# Shaping a minibinder for an archaeal PaREP1/PaREP8 protein

The target is an archaeal PaREP1/PaREP8 family protein from environmental samples, or possibly one domain of it.

Target sequence: MEPADVNDALGRVREALARVLDLYAKGAISIRDGSMERALLELARSLRPMEALVGPQEVVRRPYVGLSTEVELLSGLATALRLRMIQVGKVNVSGVEDFFKRLRDVVERLNSALSGGP

Starting minibinder, 72 residues: MLRIFNELLEKKSKKIDEAEKNGELTSEIIEEVFKELREMVEELLEKTDDPEEKKYLQFFKDRLEEIWEEGS

Modelled complex:
Amino acid sequence: MEPADVNDALGRVREALARVLDLYAKGAISIRDGSMERALLELARSLRPMEALVGPQEVVRRPYVGLSTEVELLSGLATALRLRMIQVGKVNVSGVEDFFKRLRDVVERLNSALSGGP
Amino acid sequence: MLRIFNELLEKKSKKIDEAEKNGELTSEIIEEVFKELREMVEELLEKTDDPEEKKYLQFFKDRLEEIWEEGS
């Protein structure tokens, strides 16, 4: 991946992360209305090019390895939570709390990677 | 594998949005989507050789079951 391609990839990651952070502040509403699952899918897609870096760019890649998979699985959990909330008609409190604990961990690691790189 | 999984999740999300918009989101549809997610994760667990991916997929499978059980 060329250096200009890395900058474009980082830009897309930052944009997708910003949307996730806006939705993070909205809590369970963002799960119920489907916006969190869509934002997480876009974040996962934006992370793939960073994970594919090789050679001299591997140092840039290393903090991102595995994050795309975690984000994608979190999107799937958001889908499951949304559907169960709709079906039962109430908030799945323990599931939502566990989801946001895990999301916070991923966001913190991603922010660290974006701020200084390794 | 991740590309395929991502595409399937997006397709399911659109199906849900359309059904909800049309007033057609039934318990049967929701149960079908849960079954599909469960089957997809099980298939990926069988196919992946990466221990880290297995951990994440197993975590997802366990959480999916807990989410289902809590509302039952």

All the structures and binding outcomes described here are computed, and none has been measured.

## Charges on the binder's first helix

What happens when the starting binder receives E20Y? Predicted affinity falls, and the starting design remains the running best. E20, on the first helix, forms a salt bridge with target R82, whereas tyrosine lies against target I86. A neutral ring cannot supply the charge pairing, and its new hydrophobic contact apparently does not make up the difference.

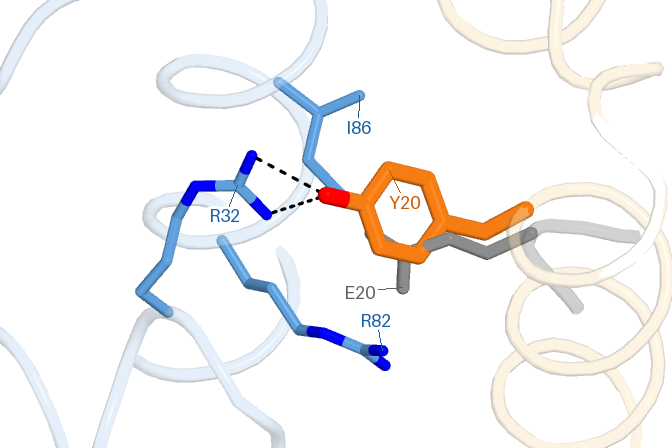
E20Y, with the old side chain in gray, the new one in orange and target R32, R82 and I86 in blue. In every panel, a dashed line is a polar contact in that particular model; a bond that most other predictions lack is treated as absent in the text.

How does E10K, a charge reversal on the same helix, fare? Predicted affinity rises sharply, making this variant the running best. E10 rests against target L41 and pairs with target R45, while lysine finds no lasting partner. Elsewhere, binder N6 gains a hydrogen bond to target E72 and binder F59 meets target L77, although binder D17 loses its salt bridge to target R38. The benefit may come from how the whole binder settles, since the local contacts do not explain it.

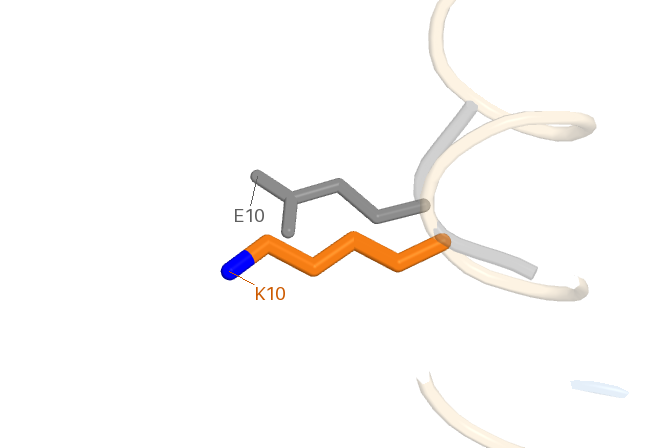
E10K, with the old binder laid onto the new pose and no target residue near enough to draw.

## Across the binder's helices

What does L9I/E20S/Y56M do to the running best? It is predicted to destabilize the complex and is dropped. Position 9 only grazes the target with either side chain, and M56 on the third helix keeps tyrosine's contacts with target E70 and L73. Serine at 20 gives up the salt bridge to target R82. That is a plausible cost, but it cannot be separated from the other replacements.

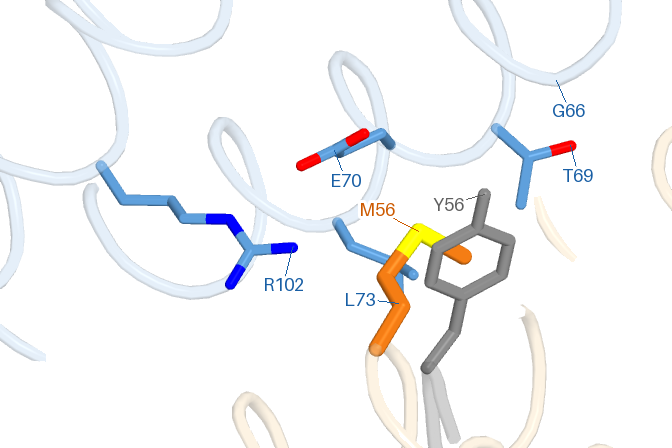
Y56M beside target G66, T69, E70, L73 and R102.

What about E20Q/I30P/E70I, with a replacement in each helix? Predicted affinity decreases steeply, and the binder can no longer be placed reliably. In the running best, E20 pairs with target R82, I30 sits against target L83 and Q87, and binder E70 hydrogen-bonds to the backbone of the target loop at V93, S94 and G95. Glutamine removes a charge, proline tends to disrupt helices, and an isoleucine side chain cannot hydrogen-bond, so any of them could contribute.

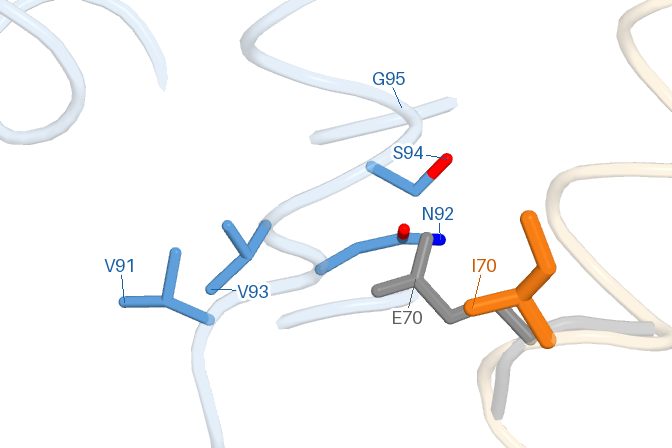
E70I at target loop residues V91, N92, V93, S94 and G95.

## The middle of the interface

How does the first helix respond to S13K? Predicted affinity increases, and S13K joins E10K in the running best. Serine makes a hydrogen bond to target E37, while lysine bonds to target S75 and lies along target T79. Its length probably helps, providing both a hydrocarbon stretch for packing and a terminal amine that can reach a more distant partner.

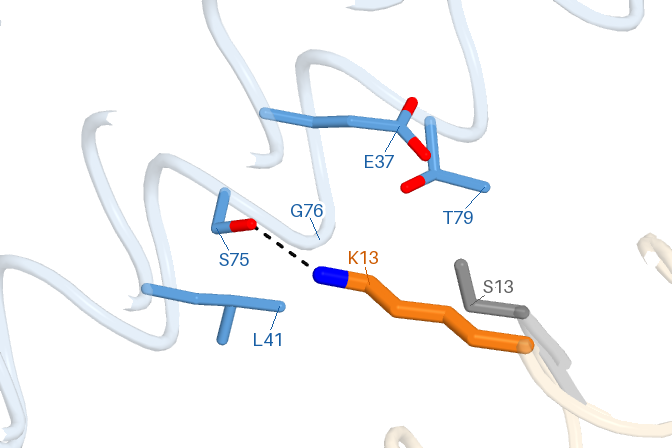
S13K among target E37, L41, S75, G76 and T79.

What follows from F34L on the second helix? Predicted affinity decreases, so phenylalanine stays. Both side chains contact target A80 and R84, but the surrounding packing changes. Binder I30 gains target I86, while binder L25 loses target L83 and binder W68 loses target Q87. The larger, flatter ring may fill this space in a way that keeps its neighbors in position.

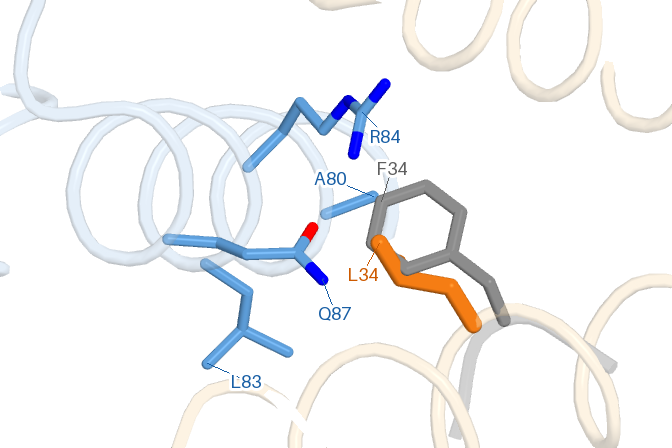
F34L with target A80, L83, R84 and Q87.

Does L25I, in the loop between the first two helices, make a difference? It is predicted to destabilize the complex severely. Leucine touches target L83, whereas isoleucine meets target I86 instead. Backbone hydrogen bonds also disappear between binder S27 and target Q87 and between binder I67 and target N92. Leucine and isoleucine are the same size, so shape is the likely issue: isoleucine branches closer to the backbone and may seat the loop differently.

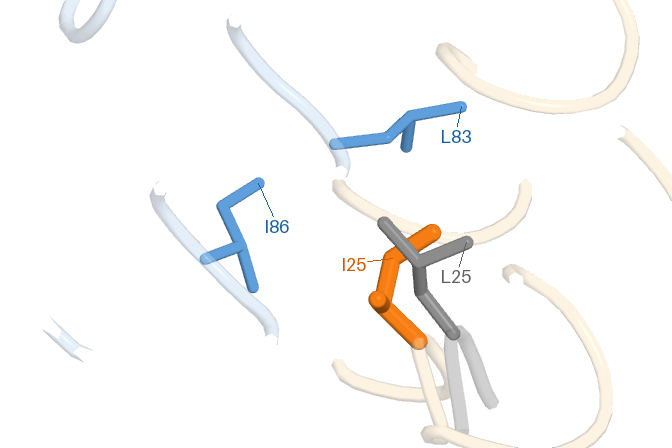
L25I next to target L83 and I86.

## The two ends of the interface

What does E70W do near the end of the binder's third helix? Predicted affinity falls. Glutamate hydrogen-bonds to the backbone of target V93, S94 and G95, while tryptophan spreads over target R84, M85, V88, K90, V91 and N92. The backbone bond from binder I67 to target N92 is lost too. A carboxylate is well suited to accepting hydrogen bonds from backbone amides, and that fit seems to be worth more here than broad contact with a large ring.

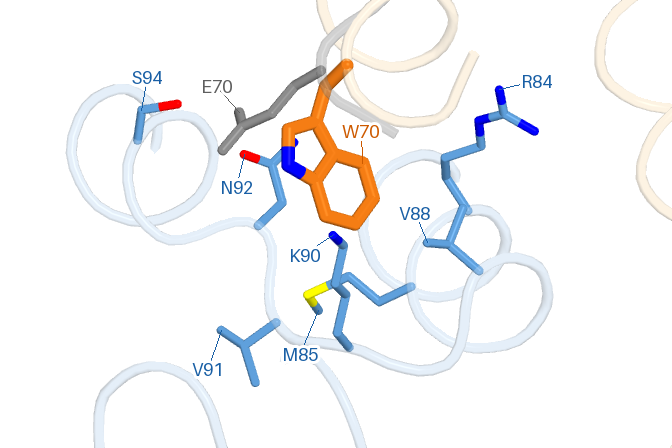
E70W with target R84, M85, V88, K90, V91, N92 and S94.

Where does L2W/E20D/Y56V lead? Predicted affinity decreases, leaving the running best unchanged. W2 keeps leucine's contact with target T69 and adds target L73, and D20 preserves the salt bridge to target R82. V56 still touches target L73 but lacks tyrosine's packing and hydrogen bond with target E70. A salt bridge that binder K10 makes with target E72 in the running best also goes. These lost polar contacts may matter, though no single replacement can be blamed.

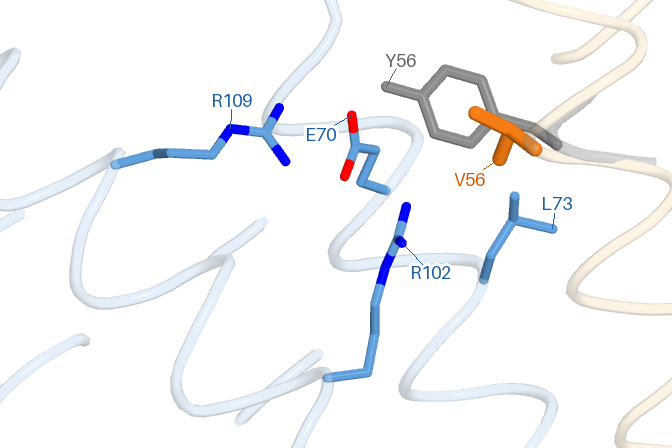
Y56V near target E70, L73, R102 and R109.

## Around target Q87 and the loop beyond it

How do the glutamines of E31Q/I67Q/E70Q perform? Predicted affinity falls a long way, and no dependable bound arrangement emerges. Beforehand, binder E31 only brushes target Q87, I67 nestles against target A80, L81 and R84, and binder E70 holds the target loop's backbone. Putting a polar amide in isoleucine's largely nonpolar site could be costly, as could neutralizing either glutamate.

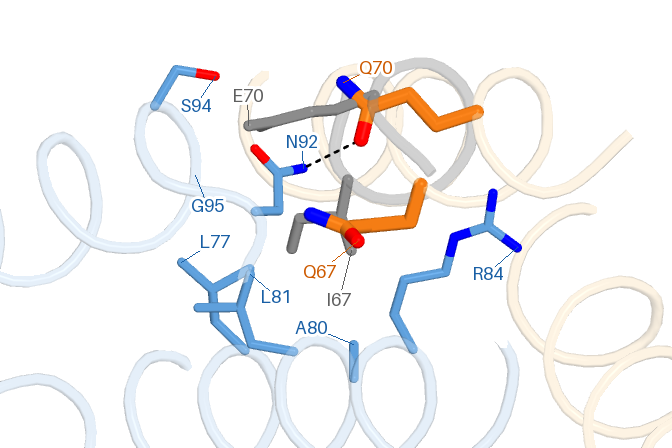
I67Q/E70Q with target L77, A80, L81, R84, N92, S94 and G95.

And E31H alone, on the second helix? This replacement is predicted to destabilize the complex greatly, again leaving the binder's position uncertain. Glutamate's glancing contact with target Q87 does not explain so large an effect. Its charge or its support of the helix may matter in ways that direct contacts do not reveal.

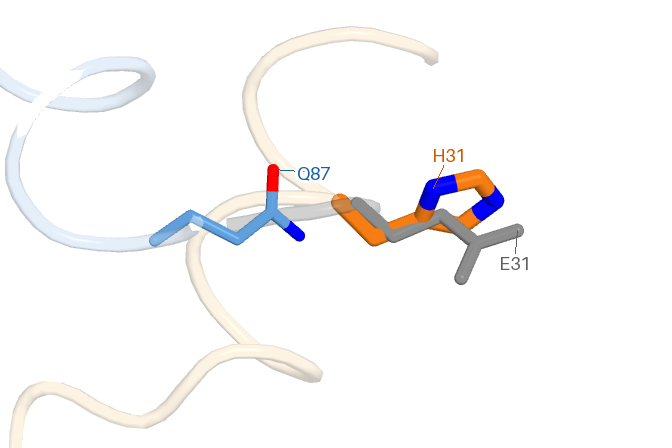
E31H beside target Q87.

## Along the target helix from T69 to L83

What comes of N6L/Y56K/E66K? The combination is predicted to stabilize the complex and becomes the running best, retaining E10K and S13K. L6 gives up asparagine's hydrogen bond to target E72 but lies across target T69, E72 and L73, and binder L2 now reaches L73 as well. K56 keeps tyrosine's packing with target E70 and L73, exchanging the hydrogen bond to E70 for bonds to target T69 and the G66 backbone. K66 scarcely meets target D98, but it removes a negative charge from beside that aspartate. Each change is chemically reasonable, and the credit belongs to the set.

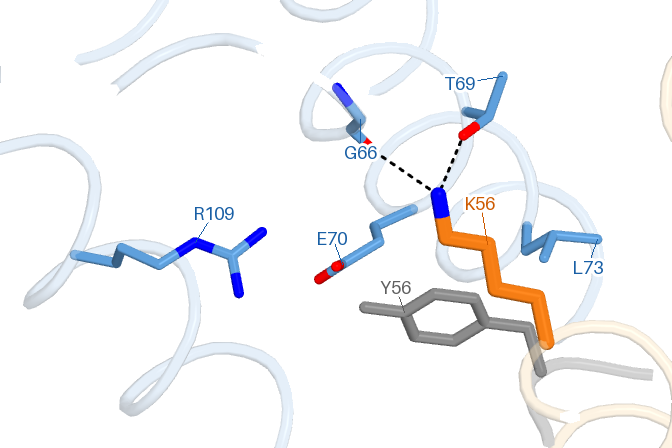
Y56K with target G66, T69, E70, L73 and R109.

How does F5M/K13T/V33W compare with this new running best? Predicted affinity decreases sharply. W33 covers target T79, A80 and L83, where valine hardly reaches L83. However, M5 retains little of phenylalanine's contact with target L73. T13 only skims target T79, losing the contacts lysine makes in the running best: packing with target L41 and hydrogen bonds to target S75 and T79. The first helix's losses may outweigh the added packing, or tryptophan's bulk may itself be a problem.

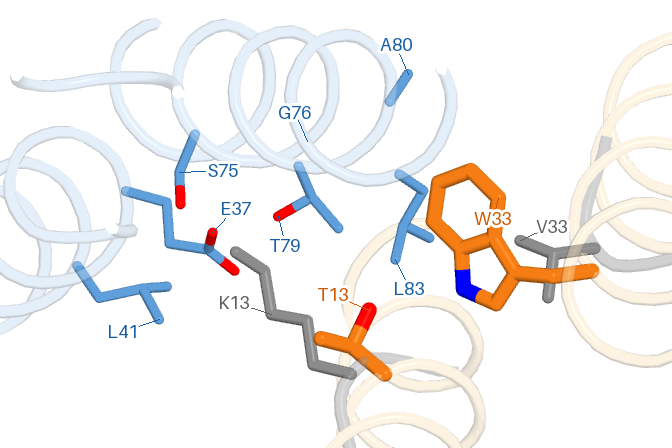
K13T/V33W among target E37, L41, S75, G76, T79, A80 and L83.

## Polar contacts with target Q87, S75 and T79

What is the effect of E31A? Predicted affinity falls steeply. In this running best, binder E31 hydrogen-bonds to target Q87, which alanine can only graze. More distant bonds go too, including those from binder K13 to target T79 and from binder E70 to the target V93 backbone. Alanine is comfortable in helices, so this result and E31H together suggest that the carboxylate itself matters.

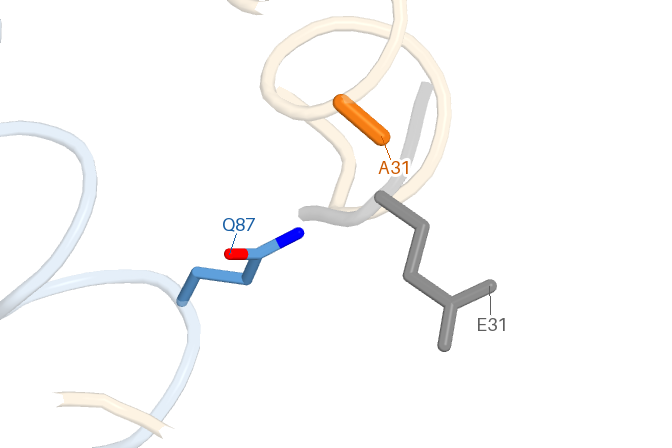
E31A next to target Q87.

What if K13S restores the starting residue? The reversal is predicted to destabilize the complex strongly. Serine has no persistent target contact here, so lysine's interactions with target L41, S75 and T79 vanish. Binder K66 gains a salt bridge to target D98, evidently without compensating. The result agrees with S13K in suggesting that this position needs reach.

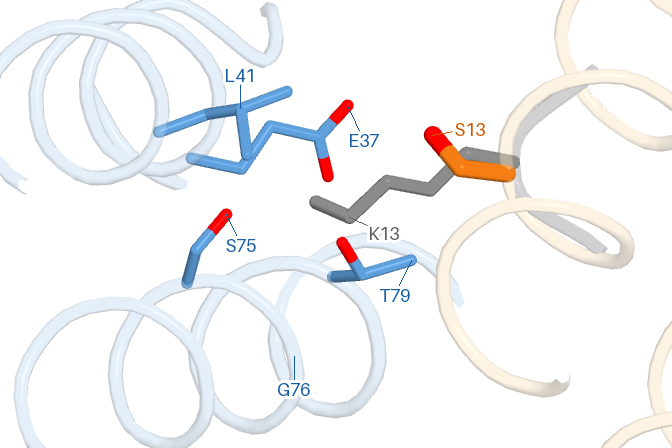
K13S with target E37, L41, S75, G76 and T79.

## The patch around target L83

How does the binder's loop take to L25A? Predicted affinity decreases by a wide margin. Alanine loses leucine's contact with target L83 and finds no stable substitute. Binder K13 also leaves its hydrogen bond with target T79 and meets target R48 and E51, suggesting a wider rearrangement. Taken with L25I, this implies that both the size and the shape of leucine help position the binder.

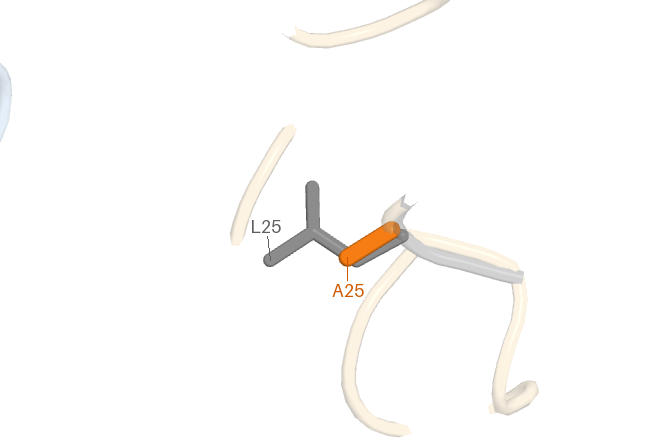
L25A, with the old binder overlaid on the new pose and no target residue close enough to show.

What happens with I16R on the first helix? Predicted affinity falls sharply, so isoleucine stays. Arginine still touches target L83, as isoleucine does, but the binder shifts. Its L2 and F5 come away from target L73, and its L9 from target G76. Accommodating a long, charged side chain at this hydrophobic patch may displace the rest of the helix.

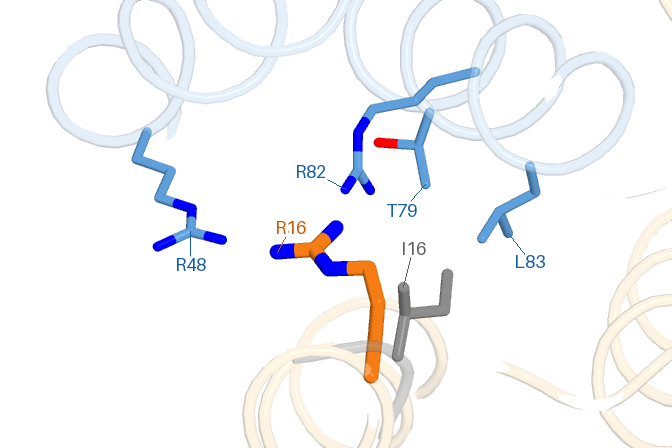
I16R with target R48, T79, R82 and L83, and the old binder laid onto the new pose.

## The whole interface

The best design overall carries N6L/E10K/S13K/Y56K/E66K. Its predicted affinity is far above that of the start, and its interface is modelled with confidence.

Its sequence: MLRIFLELLKKKKKKIDEAEKNGELTSEIIEEVFKELREMVEELLEKTDDPEEKKKLQFFKDRLEKIWEEGS

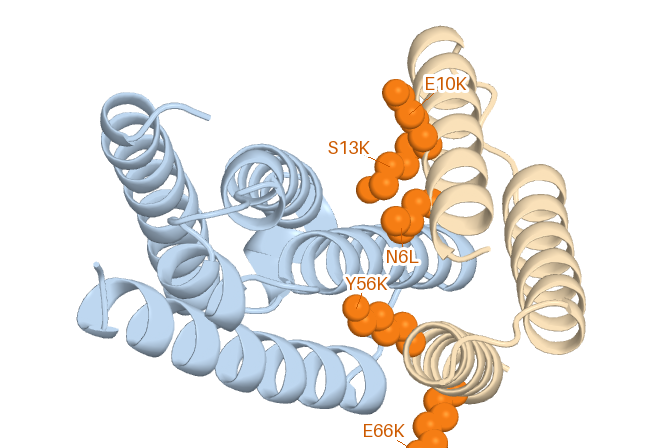
The final complex, with the target in pale blue, the binder in pale orange and the side chains that differ from the start as orange spheres.

The predictions favor a hydrophobic face laid along the target helix from T69 to Q87. Binder L2, F5, L6, F59 and F60 cover the region around target L73 and L77, while F34, I67 and W68 gather near target A80 and R84. Binder I16, L25 and I30 surround target L83. Single replacements support keeping a nonpolar residue at 16, leucine specifically at 25 and an aromatic ring at 34.

Around that face, the predictions favor a long lysine at binder position 13 and glutamates at 20, 31 and 70, facing target R82, Q87 and the V93 to G95 backbone respectively. They also prefer lysine to glutamate at 10, for unclear reasons, and support L6, K56 and K66 as a group. What they discourage is shortening K13, reshaping L25, putting arginine at 16, or trading the glutamates at 20 and 70 for aromatic rings, even when those rings find new surface to touch.